The surface this nanobody covers is a mostly helical patch of a DUF6291 domain-containing protein from an uncultured Flavonifractor species, where hydrophobic side chains lie among charged and polar ones. All structures here are models, and every effect on binding is an estimate that no experiment has checked.

The target sequence is: MSREKRPAYFRFFLEACDLISILDVESAGRVIQAVSAYFSDNIEPRDLSKNERTVFNRLGRDVDKSFSDYEAAVTYGKQGADKRHGGRKS

The starting nanobody is: QVQLVESGGGLVQPRGSLRLSCAASGFISDIYLVSWYRQAPGKEREMVSTIHLELDVTNYSDSVKGRFTISRDNAKNTVYLHMNSLKPEDTAVYYCNAKSRSEEPWGQGTQVTVSS

In silico complex, binder last:
């Protein structure tokens, strides 16, 4: 998927801050890198510990939400554009 | 509002064991994280262990890894700190702390004394 047809960001909520803070620095680093690769390139991490996998899965839901919100906004934008152009066809 | 009450502290010999309890009451459904802290006289309060109540993600300070275990009993709305292989340097007041979306209550503390 091109970088122009996808969400540019995902949200990192306060509760997620508390969750990542449970991990030590090295584990938190592995999880953040895994979330980043998942968001940017759809890469599934392989070598996470049980705690790290659990945190990754929870943050991954917020990444998934960013993609669904993007798709909803694209649909709304198309509906608005169609109305503004009054049924113009090419 | 959430209220936290610690119990289970006391005097114990080195290499002994204790189980601390942190019992929660009030609007407890919104609590998602519980931590144990301790403070020895003249020292700063330090984190001992943390548990995420929905996900069971846990951690421990280096000073207690392998000796302490955090657990929970949802039926009793209680989080435990199982302390084994106790050392004189574990002597402190132990506090529990909870986090929810709206508040971060603390308990009153329970004294643990490990005699030499």
């Amino acid at each position: 998927m091109s970088r122009e047809k996808r969400p540019a960001y995902f949200r990192f909520f306060l509760e997620a801050c508390d969750l990542i803070s449970i991990l030590d620095v090295e584990s938190a680093g592995r999880v953040i890198q895994a979330v980043s690769a998942y968001f940017s390139d759809n890469i599934e991490p392989r070598d996470l510990s049980k705690n790290e996998r659990t945190v990754f899965n929870r943050l991954g839901r917020d990444v998934d939400k960013s993609f669904s919100d993007y798709e909803a906004a694209v649909t709304y934008g198309k509906q608005g554009a169609d109305k503004r152009h009054g049924g113009r066809k090419s | 509002q959430v209220q936290l009450v610690e119990s289970g502290g006391g005097l114990v010999q080195p290499r002994g064991s204790l189980r601390l309890s942190c019992a929660a009451s009030g609007f407890i459904s919104d609590i998602y994280l519980v931590s144990w802290y301790r403070q020895a006289p003249g020292k700063e309060r330090e984190m001992v262990s943390t548990i995420h109540l929905e996900l069971d993600v846990t951690n421990y300070s280096d000073s207690v890894k392998g000796r302490f275990t955090i657990s929970r009993d949802n039926a009793k709305n209680t989080v435990y700190l199982h302390m084994n292989s106790l050392k004189p340097e574990d002597t402190a007041v132990y506090y529990c702390n909870a986090k929810s979306r709206s508040e971060e209550p603390w308990g009153q503390g329970t004294q643990v004394t490990v005699s030499s």

Numbering runs sequentially along each chain, without an antibody scheme. Each round makes replacements in the parent sequence, the best design so far, and is compared with it. Replacements are always in the nanobody.

What follows from changing tyrosine 32 to valine, leucine 33 to glutamate and leucine 55 to glycine? The tyrosine touches the target's Glu15 and hydrogen-bonds to its Asp18, Leu33 meets its Asp18 and Ile22, and Leu55 rests on its Leu19, Thr54 and Arg58. Predicted binding is far weaker, and no reliable complex emerges. Lost hydrophobic surface and a new acid beside Asp18 could both contribute.

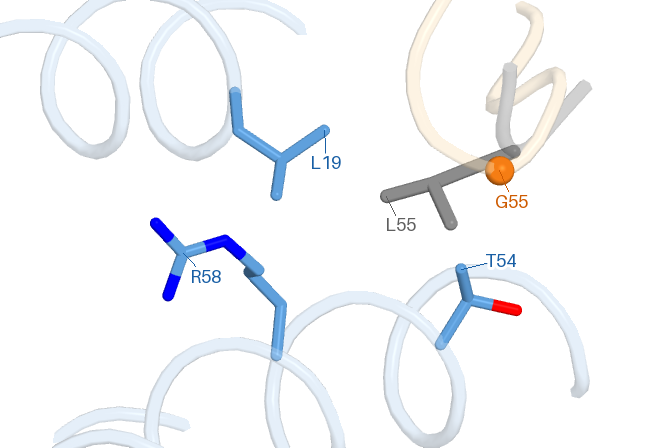
Leucine 55 to glycine near the target's Leu19, Thr54 and Arg58, with the old side chain gray, the new residue orange and target residues blue. Only one of the repeated predictions is pictured each time, with dashes for its possible hydrogen bonds; the description keeps to bonds found in a majority of the models.

How does threonine 50 to tyrosine fare, at a CDR2 position lying against the target's Ile22? It scores far below the parent sequence, and the model cannot settle on a binding mode. The ring is probably too large for the space a threonine fills.

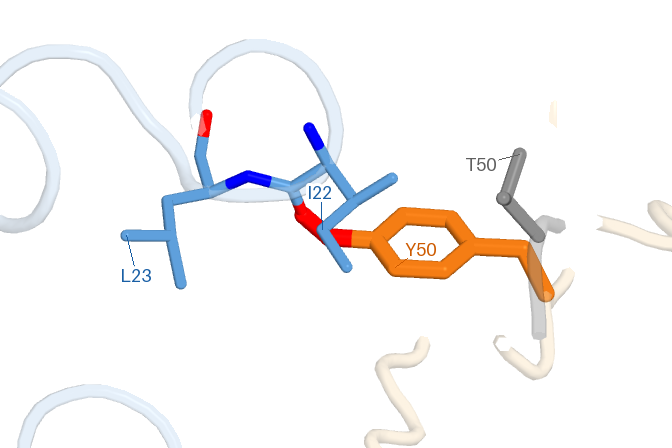
Threonine 50 to tyrosine, with the target's Ile22 and Leu23.

What about leucine 33 to aspartate, histidine 52 to tyrosine and asparagine 59 to isoleucine? All three original residues touch the target's Ile22; His52 also meets its Leu19, and Asn59 hydrogen-bonds to the Ile22 backbone. Predicted affinity is much lower, with no dependable placement. Charge and shape change together around Ile22, so no single replacement can be blamed.

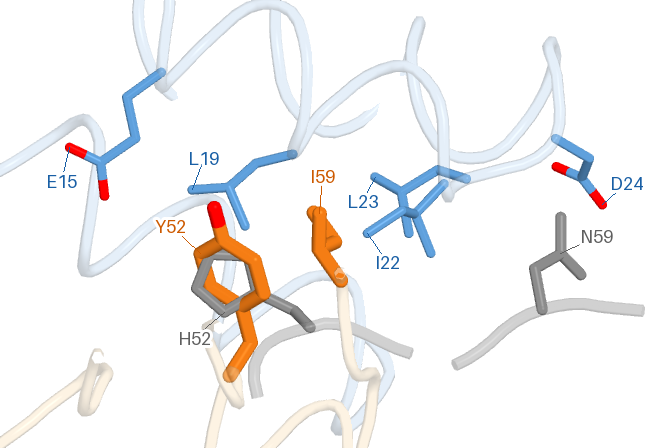
Histidine 52 to tyrosine and asparagine 59 to isoleucine, near the target's Leu19, Ile22 and Asp24.

Where do histidine 52 to glutamate, valine 57 to leucine and threonine 58 to isoleucine lead? His52 covers the target's Leu19 and Ile22, Val57 sits among its Ile22, Asn51, Thr54 and Val55, and the Thr58 backbone hydrogen-bonds to its Asn51. The variant is predicted to bind worse. Glu52 keeps both contacts, but Leu57 misses the target's Val55 and Ile58 loses the bond. These losses, or a charge against hydrophobic residues, may explain the decline.

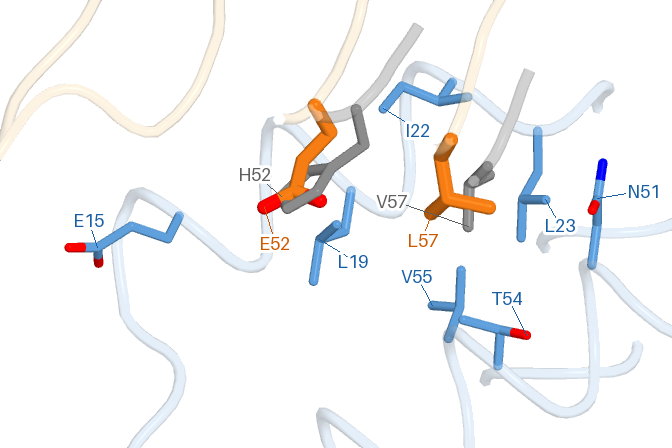
Valine 57 to leucine and histidine 52 to glutamate, with the target's Leu19, Ile22, Asn51 and Val55.

Suppose the replacements are tyrosine 32 to tryptophan, leucine 55 to alanine and threonine 58 to phenylalanine? These positions face the target's Glu15 and Asp18, its Leu19, Thr54 and Arg58, and its Asn51, respectively. The design scores far below the parent sequence and finds no convincing fit. Two larger rings may crowd the interface while alanine leaves a gap.

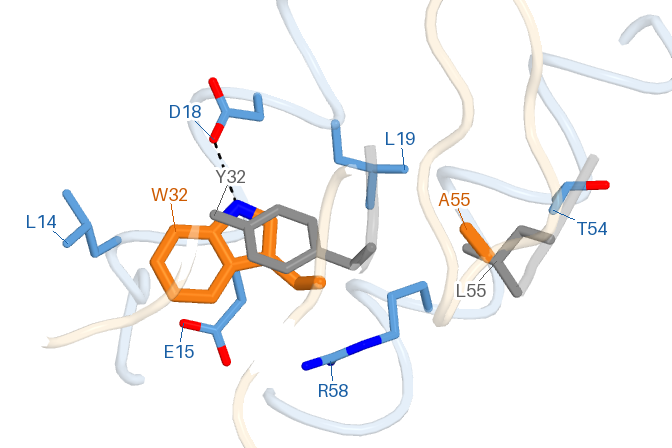
Tyrosine 32 to tryptophan and leucine 55 to alanine, near the target's Glu15, Asp18, Leu19 and Arg58.

What happens with leucine 33 to alanine, which shortens a CDR1 side chain touching the target's Asp18 and Ile22? Predicted binding is stronger, and this becomes the parent sequence. Ala33 only grazes Ile22. The nanobody's Arg101 now lies against the target's Leu14 and bonds to its backbone, while Thr58 adds a hydrogen bond to the target's Asn51. Tyr32 lets go of the target's Glu15, and Lys99 loses a salt bridge to its Asp18. The benefit may come from this rearrangement, since alanine itself offers little contact.

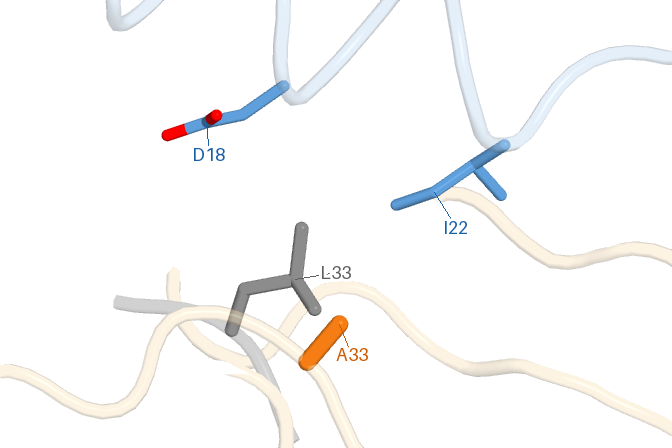
Leucine 33 to alanine, with the target's Asp18 and Ile22.

How does the interface respond to asparagine 59 to aspartate, where the amide touches the target's Ile22 and bonds to its backbone? Predicted affinity falls steeply, and the docking becomes uncertain. The two side chains are nearly the same shape, so charge is the likely cause: a carboxylate would face a backbone carbonyl, with the target's Asp24 nearby.

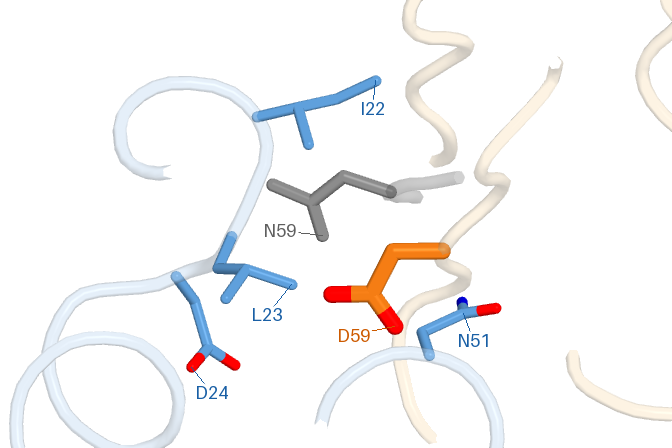
Asparagine 59 to aspartate, near the target's Ile22, Leu23, Asp24 and Asn51.

What comes of valine 57 to tyrosine, asparagine 59 to serine and arginine 101 to asparagine? Val57 now touches the target's Leu19 as well as its earlier partners, Asn59 holds the target's Ile22, and Arg101 contacts its Leu14 and forms a salt bridge with its Asp18. This combination is predicted to bind far worse, without a trustworthy complex. A bulky ring in the valine's enclosed site is a plausible cause, though it is not tested alone.

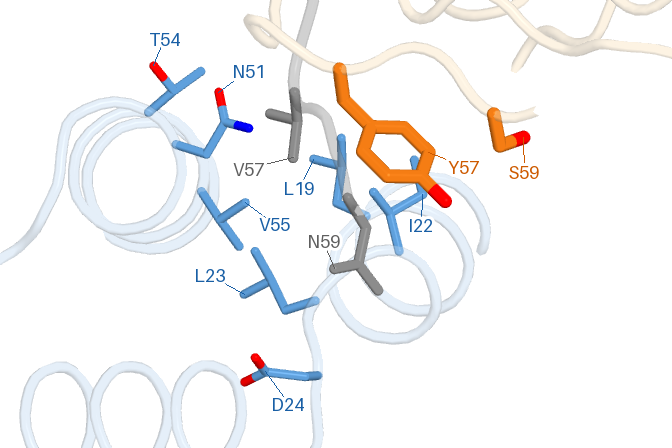
Valine 57 to tyrosine and asparagine 59 to serine, with the target's Leu19, Ile22, Asn51 and Val55.

And tyrosine 32 to phenylalanine, aspartate 56 to glutamate and threonine 58 to aspartate? Tyr32 leans on the target's Asp18, Asp56 brushes its Asn51, and Thr58 bonds to that asparagine through backbone and side chain. The variant scores above the parent sequence and takes its place. Each new residue keeps its predecessor's contacts, and Val57 slips off the target's Leu19, so the contacts do not explain the gain. Aspartate is at least a suitable hydrogen-bond acceptor for an asparagine amide.

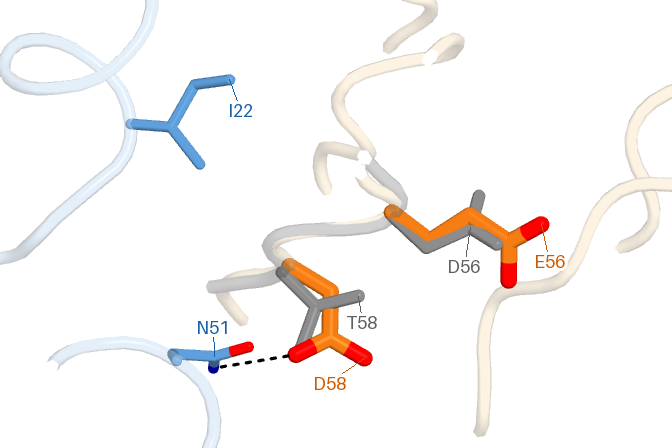
Threonine 58 to aspartate and aspartate 56 to glutamate, near the target's Ile22 and Asn51.

What is the effect of phenylalanine 32 to tryptophan, leucine 55 to valine and valine 57 to alanine? Phe32 touches the target's Asp18, while Leu55 and Val57 together cover its Leu19, Ile22, Asn51, Thr54, Val55 and Arg58. Predicted binding is much weaker, and no clear binding mode appears. Shortening both aliphatic residues probably leaves this patch poorly filled, and the tryptophan may add strain.

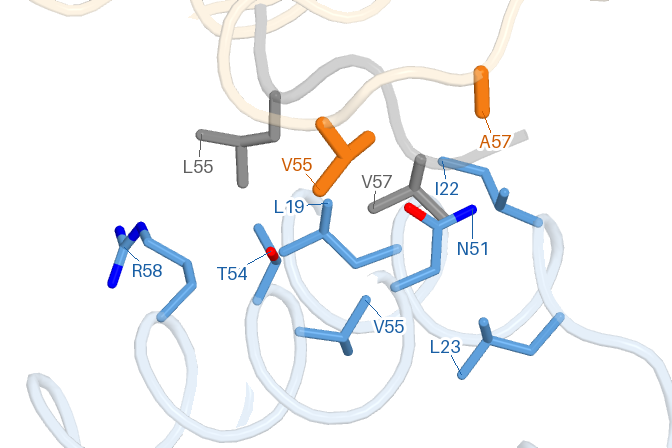
Valine 57 to alanine and leucine 55 to valine, with the target's Leu19, Ile22, Thr54, Val55 and Arg58.

How do alanine 33 to leucine and arginine 101 to phenylalanine combine? The alanine just reaches the target's Ile22, and the arginine engages its Leu14 and Asp18. Predicted affinity is about unchanged, so the parent sequence stays. Phe101 makes no lasting contact, but Leu33 presses on Ile22, and the nanobody's Asn59 and Lys65 gain a hydrogen bond and a salt bridge to the target's Asp24. The gains may offset the losses.

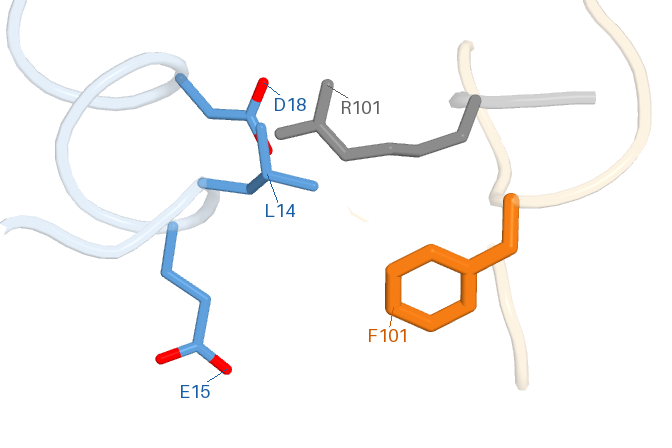
Arginine 101 to phenylalanine, near the target's Leu14, Glu15 and Asp18.

What does alanine 33 to isoleucine do alone, given the alanine's faint contact with the target's Ile22? It scores level with the parent sequence and is not kept. Ile33 touches the target's Asp18 and Ile22, Asn59 and Lys65 reach its Asp24, and Lys99 pairs with its Asp18, but Arg101 leaves its Leu14. One set of contacts seems to be traded for another.

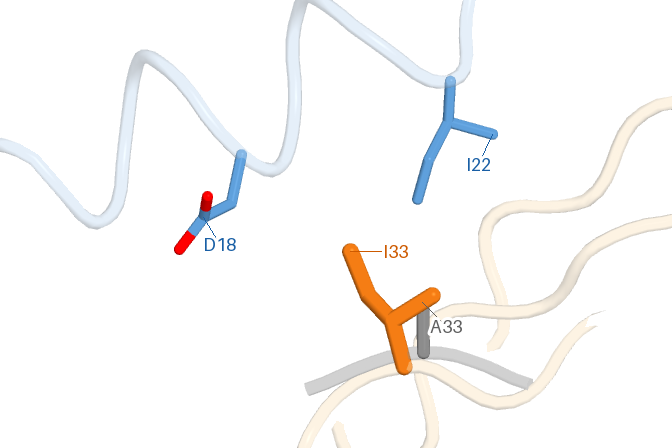
Alanine 33 to isoleucine, with the target's Asp18 and Ile22.

What results from isoleucine 51 to valine and aspartate 58 to glycine? The nanobody's Ile51 has no steady partner on the target, whereas Asp58 bonds to the target's Asn51 by backbone and side chain. Predicted affinity is far lower. Gly58 retains only the backbone bond, Val51 still makes no steady contact, and Val57 loses the target's Ile22. A lost side-chain bond and a looser CDR2 are possible reasons.

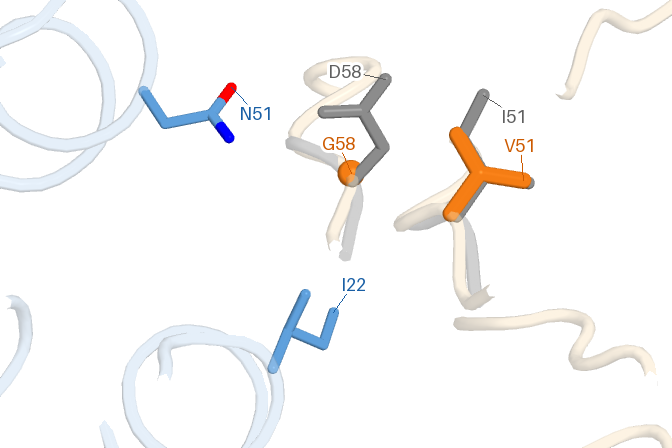
Aspartate 58 to glycine and isoleucine 51 to valine, near the target's Ile22 and Asn51.

How does the design fare with isoleucine 28 to threonine, phenylalanine 32 to tyrosine and histidine 52 to phenylalanine? Ile28 makes no regular contact, Phe32 touches the target's Asp18, and His52 its Leu19. It is predicted to bind much worse. Thr28 stays clear, Tyr32 meets the target's Glu15 and bonds to its Asp18, and Phe52 spans its Asp18, Leu19 and Ile22. However, the nanobody shifts, pulling Thr50 off the target's Ile22 and Val57 off its Asn51 and Val55. The new contacts apparently come at the expense of more useful ones.

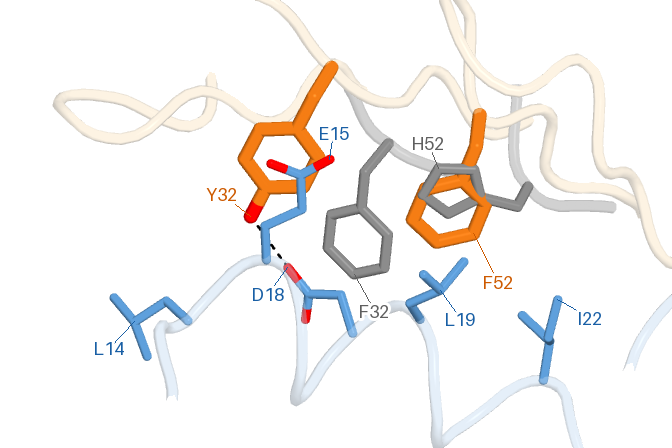
Histidine 52 to phenylalanine and phenylalanine 32 to tyrosine, with the target's Glu15, Asp18, Leu19 and Ile22.

What about phenylalanine 32 to leucine with asparagine 59 to aspartate? The ring rests on the target's Asp18, and the amide bonds to its Ile22 backbone. Predicted binding weakens greatly, leaving no credible complex. Asp59 did this alone earlier, so it probably suffices here, and little can be learned about the leucine.

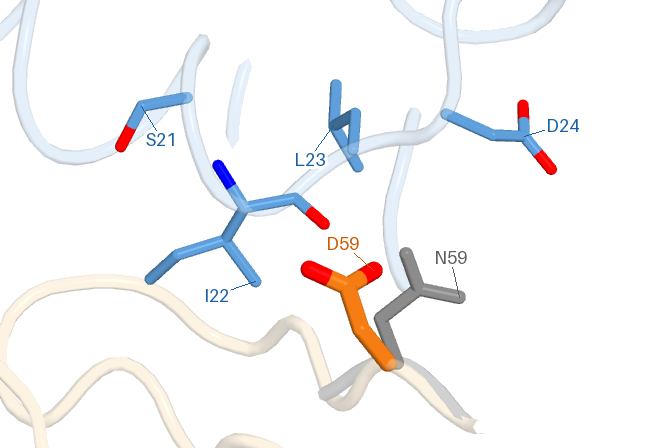
Asparagine 59 to aspartate, with the variant laid onto the earlier design's pose near the target's Ser21, Ile22, Leu23 and Asp24.

Where does alanine 33 to isoleucine lead when paired with glutamate 56 to glycine? The original residues only skim the target's Ile22 and Asn51, respectively. Predicted affinity is higher, and both replacements enter the parent sequence. Ile33 contacts the target's Asp18 and Ile22, Gly56 remains marginal, and Asn59 bonds to the target's Asp24, although Arg101 loses its bond to Leu14. Since isoleucine alone changed little, the gain likely needs the glycine, which may ease the CDR2 turn or remove an unhelpful charge.

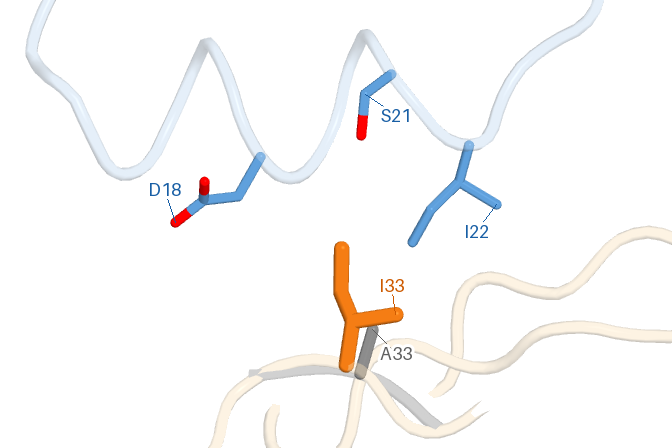
Alanine 33 to isoleucine, with the target's Asp18, Ser21 and Ile22.

What happens on changing asparagine 59 to glycine, when the asparagine touches the target's Ile22 and bonds to both that backbone and Asp24? The variant scores about the same and is set aside. Gly59 scarcely reaches Ile22, and Arg101 loses its salt bridge to the target's Asp18. The asparagine's bonds thus appear dispensable, which supports charge as the trouble with aspartate.

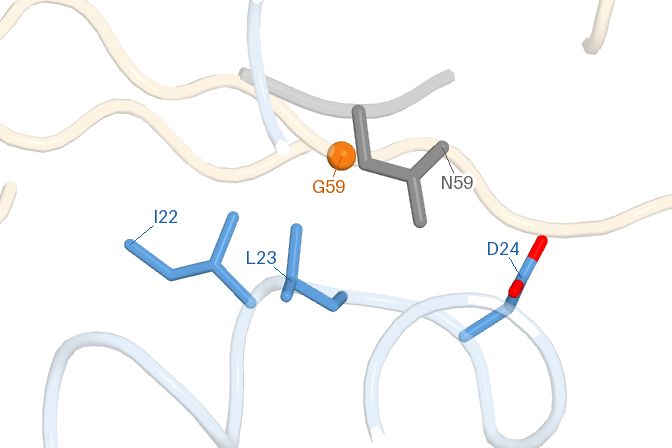
Asparagine 59 to glycine, near the target's Ile22, Leu23 and Asp24.

How does isoleucine 33 to methionine compare, at a position against the target's Asp18 and Ile22? Predicted binding is essentially the same, and the isoleucine stays. Met33 keeps both contacts, though Asn59 releases the target's Asp24. The site seems to accept nonpolar side chains of several shapes.

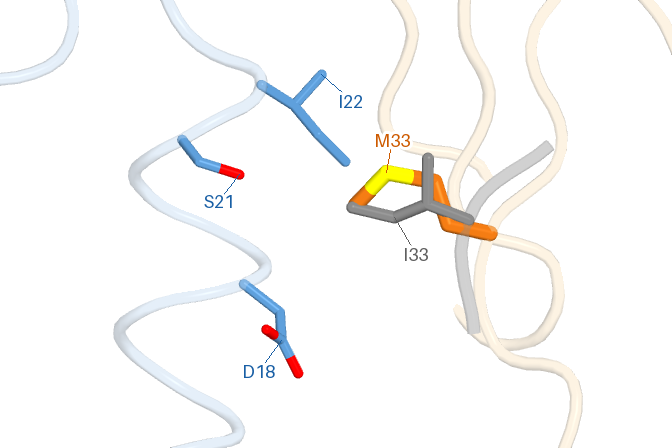
Isoleucine 33 to methionine, with the target's Asp18, Ser21 and Ile22.

What does histidine 52 to leucine bring, where the ring lies over the target's Leu19 and Ile22? It scores far below the parent sequence. Leu52 touches the same pair, but Ile33 loses the target's Asp18, Leu55 its Leu19 and Asn59 its Asp24. The small, flat histidine may let its neighbors seat in a way a branched side chain cannot.

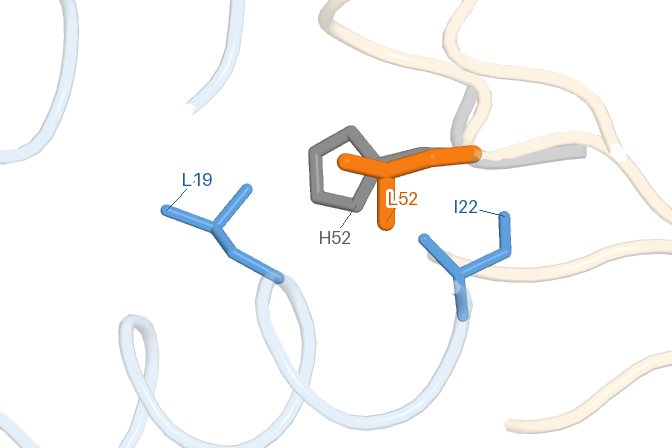
Histidine 52 to leucine, with the target's Leu19 and Ile22.

The best design overall carries tyrosine 32 to phenylalanine, leucine 33 to isoleucine, aspartate 56 to glycine and threonine 58 to aspartate. It is predicted to bind far better than the starting nanobody, with a confidently modeled interface.

Its sequence is: QVQLVESGGGLVQPRGSLRLSCAASGFISDIFIVSWYRQAPGKEREMVSTIHLELGVDNYSDSVKGRFTISRDNAKNTVYLHMNSLKPEDTAVYYCNAKSRSEEPWGQGTQVTVSS

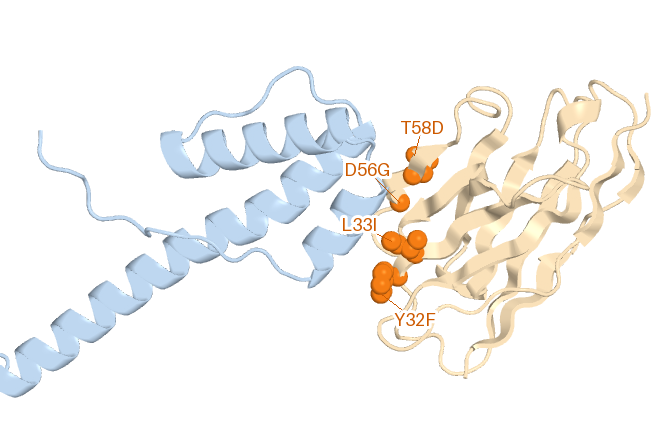
The final complex, with the target pale blue, the nanobody pale orange and side chains that differ from the start as orange spheres.

The predictions favor a close fit around the target's Ile22 and Leu19, supplied mainly by CDR2: a small Thr50, histidine at 52, and aliphatic Leu55 and Val57, which also cover the target's Thr54, Val55 and Arg58. They favor a hydrogen-bonding side chain at nanobody position 58 facing the target's Asn51, and glycine at 56 alongside Ile33. Near the target's Asp18, Phe32 and a nonpolar residue at 33 serve well, while the Arg101 salt bridge seems optional. The clearest things to avoid are aspartate at 59, tyrosine at 50 and leucine at 52. Acids at 33, tryptophan at 32, shorter residues at 55 and any change at 57 also accompany weaker predicted binding, though only in combination with other replacements.